Side-chain choices for a minibinder against a Streptomyces YbjN domain-containing protein

This site on a YbjN domain-containing protein from Streptomyces mixes acidic side chains with aromatic and aliphatic ones. Covering nonpolar surface generally pays, while stripping water from a charge costs energy, and a binder has to manage both within one footprint. Every structure and outcome here is a computed prediction, with no measured affinity behind it.

Target sequence: MSTFDEYLTDWEFGEDWRPVVEHLAARVTSWPRGAPEPEDFCVDFPVDVLWTDGLLVWTSLVDPVRNMISTCLGGQIDRTGLRCGILNPHNPGDRLDCRFVLLGEGRSLSDLADVLLDWVAVEAARAARTRAEIRATGG

Starting binder, 66 residues: MKRLERLAERLYEIYEDFRGRGLEELAEDAAEYFSDFLRIVAEGDRYEAIYYAMQLLHTAREHARQ

The two are predicted to dock like this:
């Protein structure tokens, strides 16, 4: 079950974006259990914050010691391309600590969404390995 | 906005579930998060509201695994 379904039930955004959100929802619904969980994914249309007709997608990672959300992985998709990185969990619409850029020329918005989710999967797995290493050292 | 209203409904359901099971401390925590979520929505900070909602959803999920 995906948090994207609430958007799709009451669609109120540009019709070009509906297939992109549907595609994201399908990918997220199939997301392996763990960190992140399917329910941890969020989407927003931040036109009033970013001054762009684009999409913001993120997921939250929990600090296992504090049991609190401590960071977000995600990115921004617009007509220029894809930017992925680290987001402030309290304001993911703020400046992105950008770690990956892919220009949009020749790619559909749904292709960019796939790359965003692939990037998140890789970075979440890296974070999980770091957590396992910390536990192994007593830490 | 409609997304935040539906999220509010889910958070209230978590509170009601904890209360109905007699999980007093969890219900109190959920009530505080729900109250804060509604206040933040009224202030117009949707990203902070989503943070509080995601935190409570995480708490409910972690309890369900016990």
């Amino acid at each position: 079950m995906s948090t994207f379904d609430e958007y799709l039930t009451d669609w109120e955004f540009g019709e070009d974006w509906r297939p992109v959100v549907e595609h994201l929802a399908a990918r997220v619904t199939s997301w392996p259990r763990g960190a992140p969980e399917p329910e941890d994914f969020c989407v927003d249309f931040p036109v009033d914050v970013l001054w762009t007709d684009g999409l913001l997608v993120w997921t939250s990672l929990v600090d296992p010691v504090r049991n609190m959300i401590s960071t977000c992985l995600g990115g921004q998709i617009d007509r220029t391309g894809l930017r992925c990185g680290i987001l402030n969990p309290h304001n993911p619409g703020d400046r992105l600590d950008c770690r990956f850029v892919l220009l949009g020329e020749g790619r559909s918005l749904s292709d960019l969404a796939d790359v965003l989710l692939d990037w998140v999967a890789v970075e979440a797995a890296r974070a999980a390995r770091t957590r396992a290493e910390i536990r192994a050292t007593g830490g | 906005m409609k997304r935040l209203e539906r999220l509010a409904e889910r958070l209230y359901e978590i509170y009601e579930d904890f209360r109905g099971r007699g999980l007093e401390e969890l219900a109190e925590d959920a009530a505080e998060y729900f109250s804060d979520f509604l206040r933040i929505v009224a202030e117009g900070d949707r990203y902070e509201a989503i943070y509080y909602a995601m935190q409570l959803l995480h708490t409910a999920r972690e309890h369900a695994r016990q």

The binder engages mainly through helix 3, with further contacts from helix 1. Each trial mutates the best design so far, the incumbent, and is compared with it.

Trial 1. p.Tyr47Phe comes out ahead in the prediction and becomes the incumbent. Binder Tyr47, early in helix 3, hydrogen-bonds to target Asp44 and lies against Leu56, Trp58 and the loop from Asn91 to Gly93. Phe47 gives up Asp44 and that loop segment, keeps Leu56 and Trp58, and picks up target Leu87, Pro89 and Arg95. The ring probably settles better among these largely nonpolar neighbours without a hydroxyl to satisfy. Elsewhere, binder Tyr51 loses its hydrogen bond to the backbone of target Ile69.

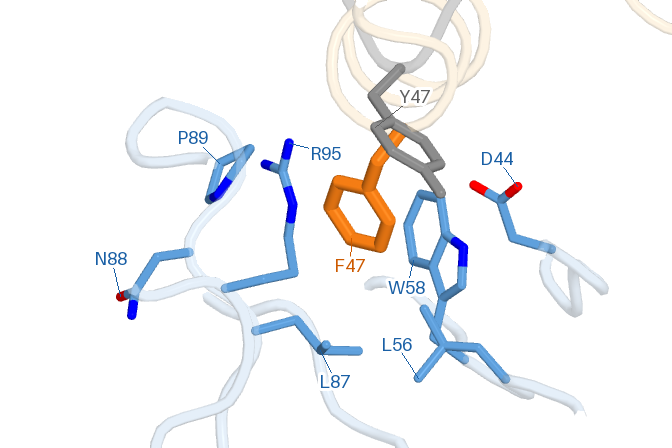
Close-up of p.Tyr47Phe, with the old side chain gray, the new one orange, and target residues including Asp44, Leu56, Trp58 and Leu87 blue. Only one of the repeated predictions is pictured each time, with dashes for its possible hydrogen bonds; the text counts only contacts that most of the models share.

Trial 2. p.Arg3Leu + p.His58Val also finishes ahead, and both mutations are carried forward. In helix 1, binder Arg3 makes a salt bridge to target Glu6 and a hydrogen bond to Tyr7, whereas Leu3 nestles against Thr3, Glu6 and Tyr7. Binder Arg6 and Leu7 now reach target Met1 too. In helix 3, His58 touches target Asp40, Val62 and Ile69 and hydrogen-bonds to Ser60, while Val58 keeps only Val62. Both mutations trade polar interactions for compact nonpolar packing, but neither can be credited separately.

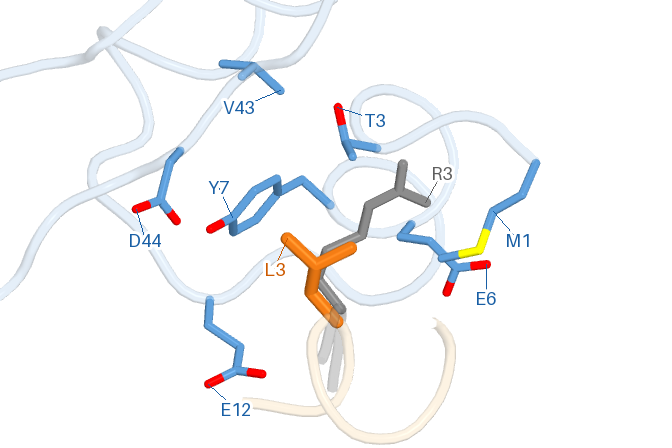
The p.Arg3Leu mutation beside target Met1, Thr3, Glu6 and Tyr7.

Trial 3. With p.Arg61Lys + p.Arg65Glu, the design falls far behind and is discarded. Late in helix 3, the incumbent's Arg61 forms salt bridges with target Glu39 and Asp40, and its Arg65 pairs with target Glu37. The variant cannot be placed reliably on the target, so its contacts are unknown. Lysine may be unable to span two carboxylates as a guanidinium group can, and Glu65 would bring negative charge toward an acidic patch.

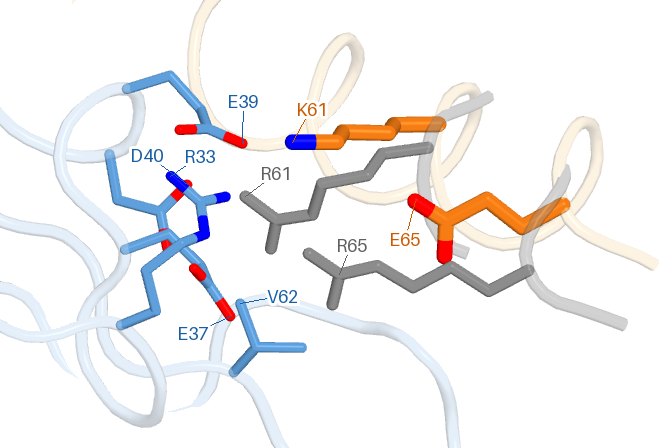
The p.Arg61Lys + p.Arg65Glu variant overlaid on the incumbent's pose, near target Arg33, Glu37, Glu39 and Asp40.

Trial 4. p.Glu62Ala comes out level, so the incumbent stays. Binder residue 62, in helix 3, touches target Asn67 as either glutamate or alanine, suggesting that the carboxylate adds little. Binder Gln55 gains a hydrogen bond to the Asn67 backbone, while binder Arg65 loses both its salt bridge to target Glu37 and its unfavorable proximity to target Arg33.

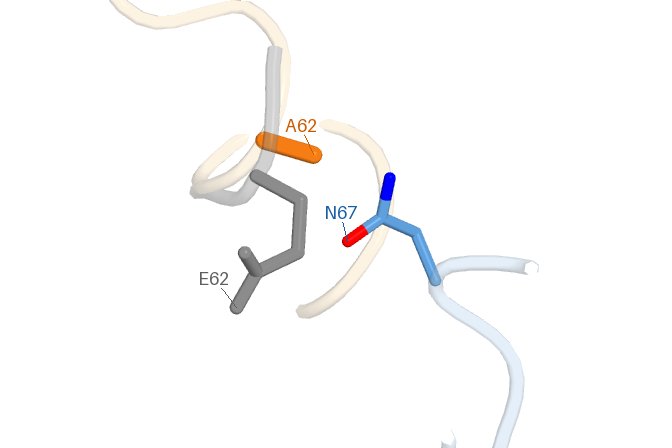
The p.Glu62Ala mutation next to target Asn67.

Trial 5. The prediction puts p.Arg61Asn far behind, and Arg61 is retained. That arginine lies along target Glu37 while bridging Glu39 and Asp40; with asparagine, no dependable binding mode emerges. A short, neutral amide presumably lacks both the reach and the charge for this acidic cluster. As a single mutation, it shows directly how much the modelled complex depends on binder position 61.

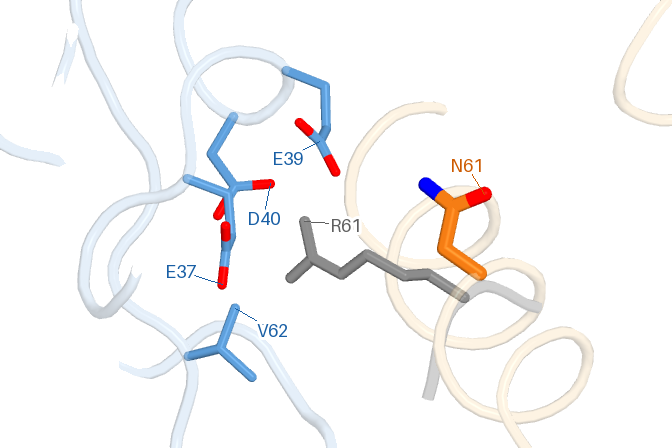
The p.Arg61Asn variant superimposed on the incumbent's pose, with target Glu37, Glu39 and Asp40.

Trial 6. p.Leu3Phe lands behind the incumbent and is dropped. Binder Leu3 contacts target Thr3, Glu6 and Tyr7, but Phe3 keeps only the first two. Binder Arg46 also loses its hydrogen bond to Tyr7, and binder Leu7 comes away from target Met1. The larger, rigid ring seems to fit this target helix less well than leucine does.

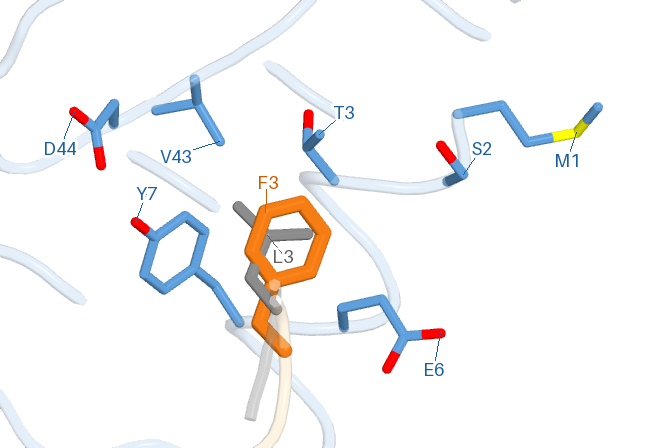
The p.Leu3Phe mutation among target Met1, Thr3, Glu6 and Tyr7.

Trial 7. p.Asp45Asn + p.Val58Met trails by a wide margin, and neither mutation is kept. Binder Asp45, in the loop before helix 3, has a salt bridge to target Arg95, which neutral Asn45 exchanges for a contact with Pro92. Met58 touches target Val62 just as Val58 does. Binder Phe47 loses target Cys72, and binder Tyr52 loses target His90. The missing charge pair is a plausible cause, though extra bulk at position 58 could also shift the helix.

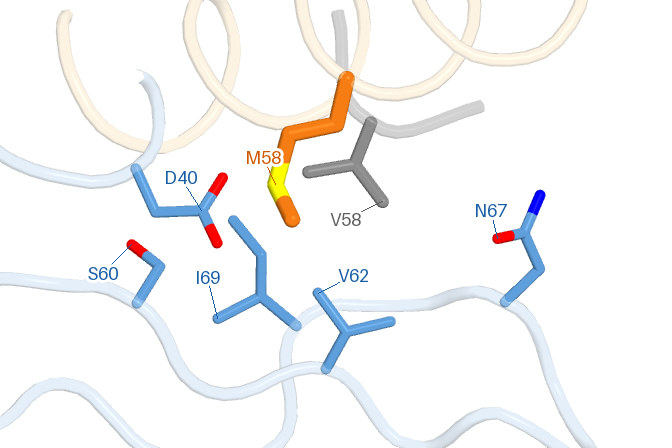
The p.Val58Met mutation with target Asp40, Ser60, Val62 and Ile69.

Trial 8. For p.Phe47Asp + p.Tyr51Ile, the result is far behind, leaving the incumbent in place. Binder Phe47 sits among target Leu56, Trp58, Cys72, Leu87, Pro89 and Arg95. One helical turn on, binder Tyr51 covers target Ile69, Cys72, Pro89 and His90. With both rings gone, the complex has no trustworthy predicted arrangement. Burying aspartate in that pocket is likely costly, and isoleucine may cover too little surface, but the two effects are not separated.

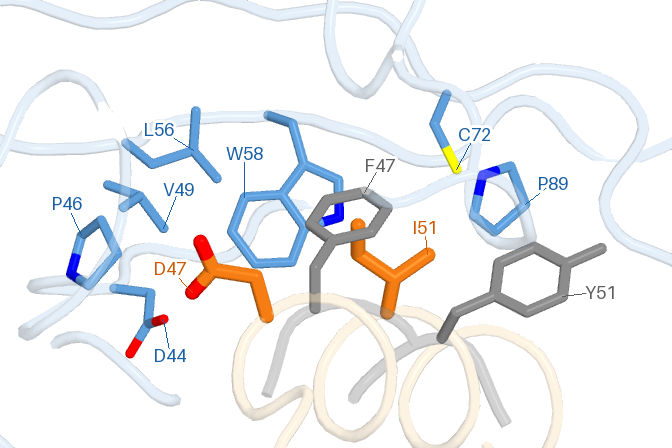
The p.Phe47Asp + p.Tyr51Ile variant laid over the incumbent's pose, with target Leu56, Trp58, Cys72 and Pro89.

Trial 9. p.Ile40Ser + p.Tyr51Phe moves ahead in the prediction and takes over as incumbent. Binder Phe51 keeps the tyrosine's target partners, Ile69, Cys72, Pro89 and His90, so the hydroxyl looks dispensable, consistent with the hydrogen bond already lost in trial 1. Binder position 40, in helix 2, makes no consistent target contact before or after. Binder Arg10 newly reaches target Met1, but the contacts do not clearly explain the gain or say which mutation supplies it.

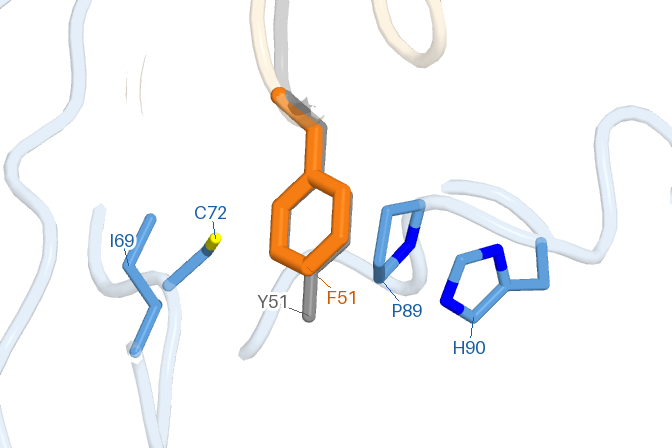
The p.Tyr51Phe mutation against target Ile69, Cys72, Pro89 and His90.

Trial 10. p.Met54Lys + p.Glu62Ala comes out behind and is set aside. Binder Met54, midway along helix 3, rests on target Asp40 and Cys42. Lys54 keeps both and adds a hydrogen bond to the backbone of target Glu39, while Ala62 still touches target Asn67. However, binder helix 1 loses packing against target Met1 and Tyr7. Since p.Glu62Ala alone is neutral on an earlier incumbent, lysine is the likelier cause, perhaps because partly burying its charge costs more than the hydrogen bond returns.

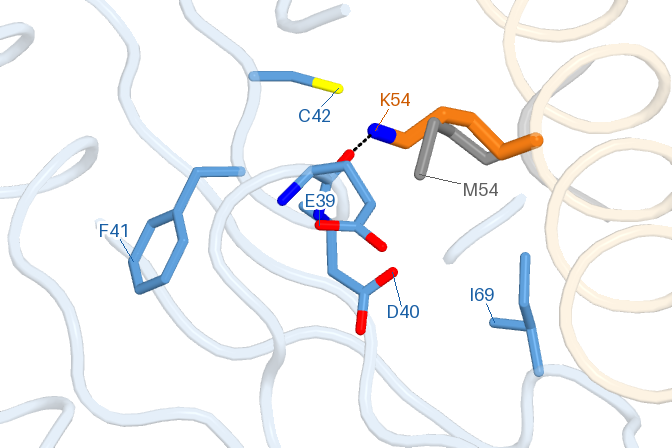
The p.Met54Lys mutation near target Glu39, Asp40 and Cys42.

Trial 11. p.Thr59Ile leaves the prediction essentially unchanged and is not adopted. Either side chain at this helix 3 position only grazes target Asn67, so the added hydrocarbon probably has little to cover. Binder Gln55 gains a hydrogen bond to the Asn67 backbone without evident benefit.

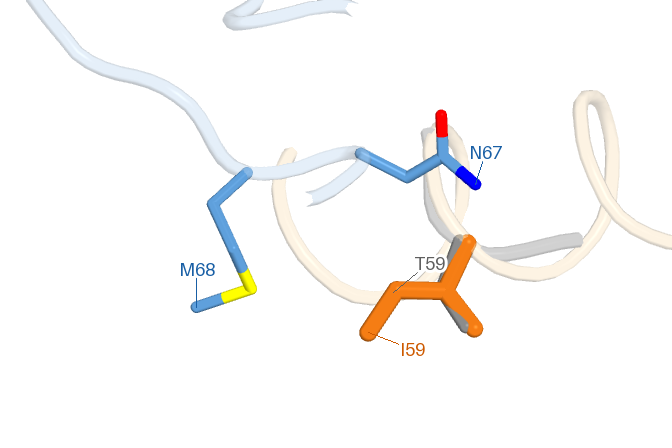
The p.Thr59Ile mutation beside target Asn67 and Met68.

Trial 12. p.Leu57Met + p.Thr59Ile runs level with the incumbent, which stands. Binder position 57, although in helix 3, has no persistent target contact as leucine or methionine. Ile59 brushes target Met68 as well as Asn67, and binder Glu48 gains packing against target His90. Both mutated positions appear peripheral to the interface.

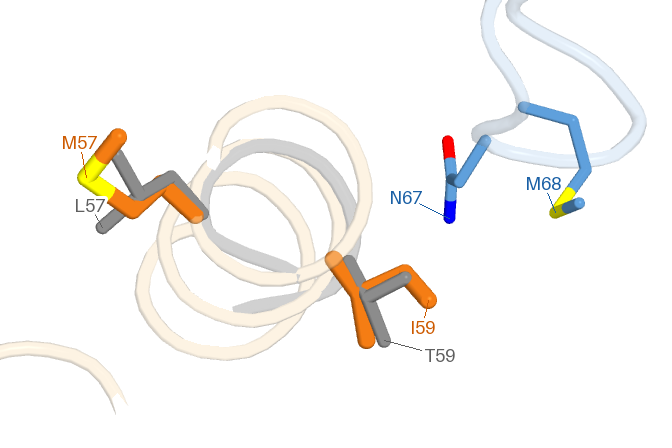
The p.Leu57Met + p.Thr59Ile mutations with target Asn67 and Met68.

Trial 13. p.Phe51Val + p.Met54Val drops far behind and is rejected. In the incumbent, Phe51 covers the target patch around Ile69 and Pro89, and Met54 reaches target Asp40 and Cys42. The variant's placement is too uncertain to read contacts from. Valine is nonpolar but short, and its beta branching suits helices poorly, so two together may leave gaps and weaken helix 3.

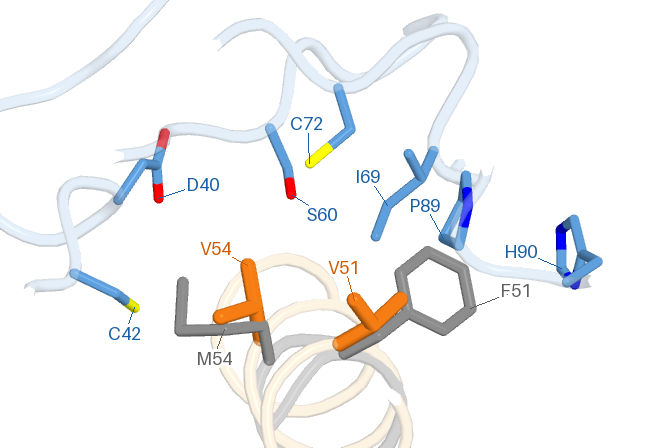
The p.Phe51Val + p.Met54Val mutations with target Asp40, Cys42, Ile69 and Pro89.

Trial 14. p.Phe47Lys + p.Arg61Leu ends up far behind as well, and the incumbent holds. Again no reliable complex is predicted. Lysine would carry a charge into the target's Leu56 and Trp58 pocket, while leucine cannot replace the salt bridges to target Glu39 and Asp40. Trial 5 suggests that losing Arg61 could be enough, so the cost of Lys47 itself remains unknown.

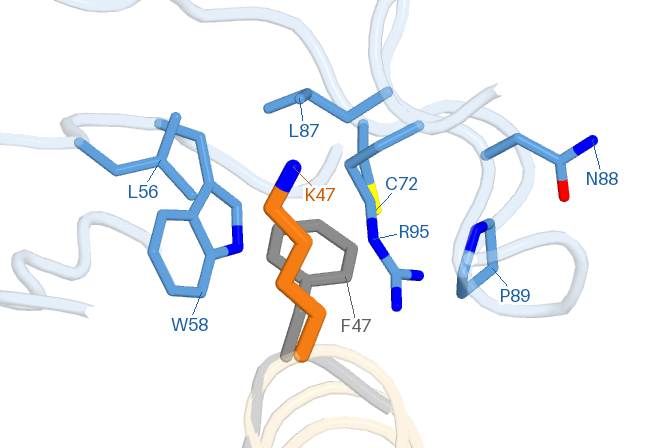
The p.Phe47Lys mutation mapped onto the incumbent's pose, among target Leu56, Trp58, Leu87 and Arg95.

Trial 15. p.Lys2Ala + p.Arg6Lys comes out about even and is not carried forward. In helix 1, binder Lys2 only skims target Asp10, and Ala2 has no lasting contact. Lys6 preserves Arg6's salt bridge to target Glu6 and also touches Met1. Either positive side chain seems adequate for this single carboxylate.

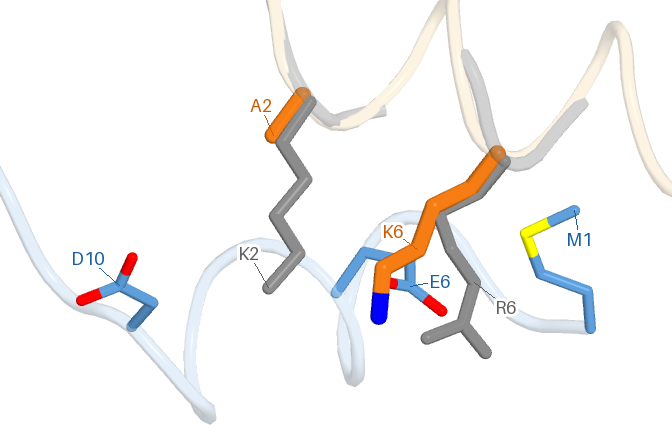
The p.Lys2Ala + p.Arg6Lys mutations near target Met1, Glu6 and Asp10.

Trial 16. The prediction places p.Leu3Val + p.Arg65Phe behind, so neither is kept. Binder Val3 retains leucine's target partners, Thr3, Glu6 and Tyr7, though it may fill the space less fully. Phe65 gives up the salt bridge to target Glu37 and finds no regular partner. That bridge also disappears in trial 4 without penalty, so the contacts alone do not settle the cause.

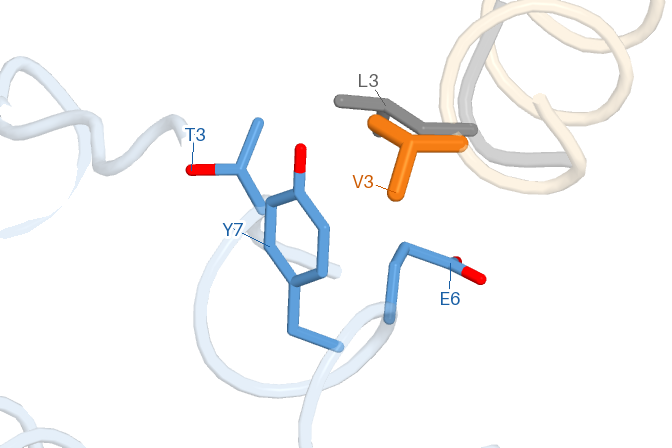
The p.Leu3Val mutation against target Thr3, Glu6 and Tyr7.

The best design overall is the one from trial 9, carrying p.Arg3Leu + p.Ile40Ser + p.Tyr47Phe + p.Tyr51Phe + p.His58Val. It comes out far ahead of the start, with a confidently predicted interface.

Final sequence: MKLLERLAERLYEIYEDFRGRGLEELAEDAAEYFSDFLRSVAEGDRFEAIFYAMQLLVTAREHARQ

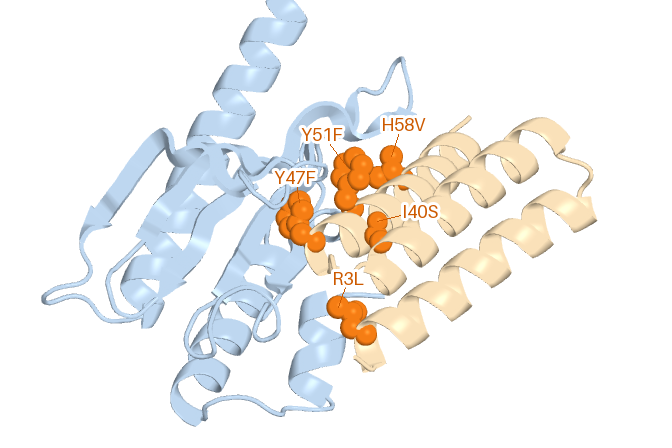
The whole final complex, with the target pale blue, the binder pale orange, and side chains that differ from the start as orange spheres.

The predictions favor a nonpolar centre on binder helix 3: phenylalanine at 47 in the target's Leu56 and Trp58 pocket, phenylalanine at 51 over Ile69 and Pro89, a long uncharged methionine at 54 on Cys42, and a compact valine at 58 against Val62. At the edges they favor complementary charge, above all binder Arg61 against target Glu39 and Asp40, and probably binder Asp45 against target Arg95. On helix 1, leucine suits position 3, and either arginine or lysine serves at 6.

Binder positions 2, 57, 59 and 62 tolerate the mutations tried, without gain. The predictions disfavor replacing Arg61, putting phenylalanine at 3, and shrinking or charging the nonpolar centre, although that last warning rests on paired mutations.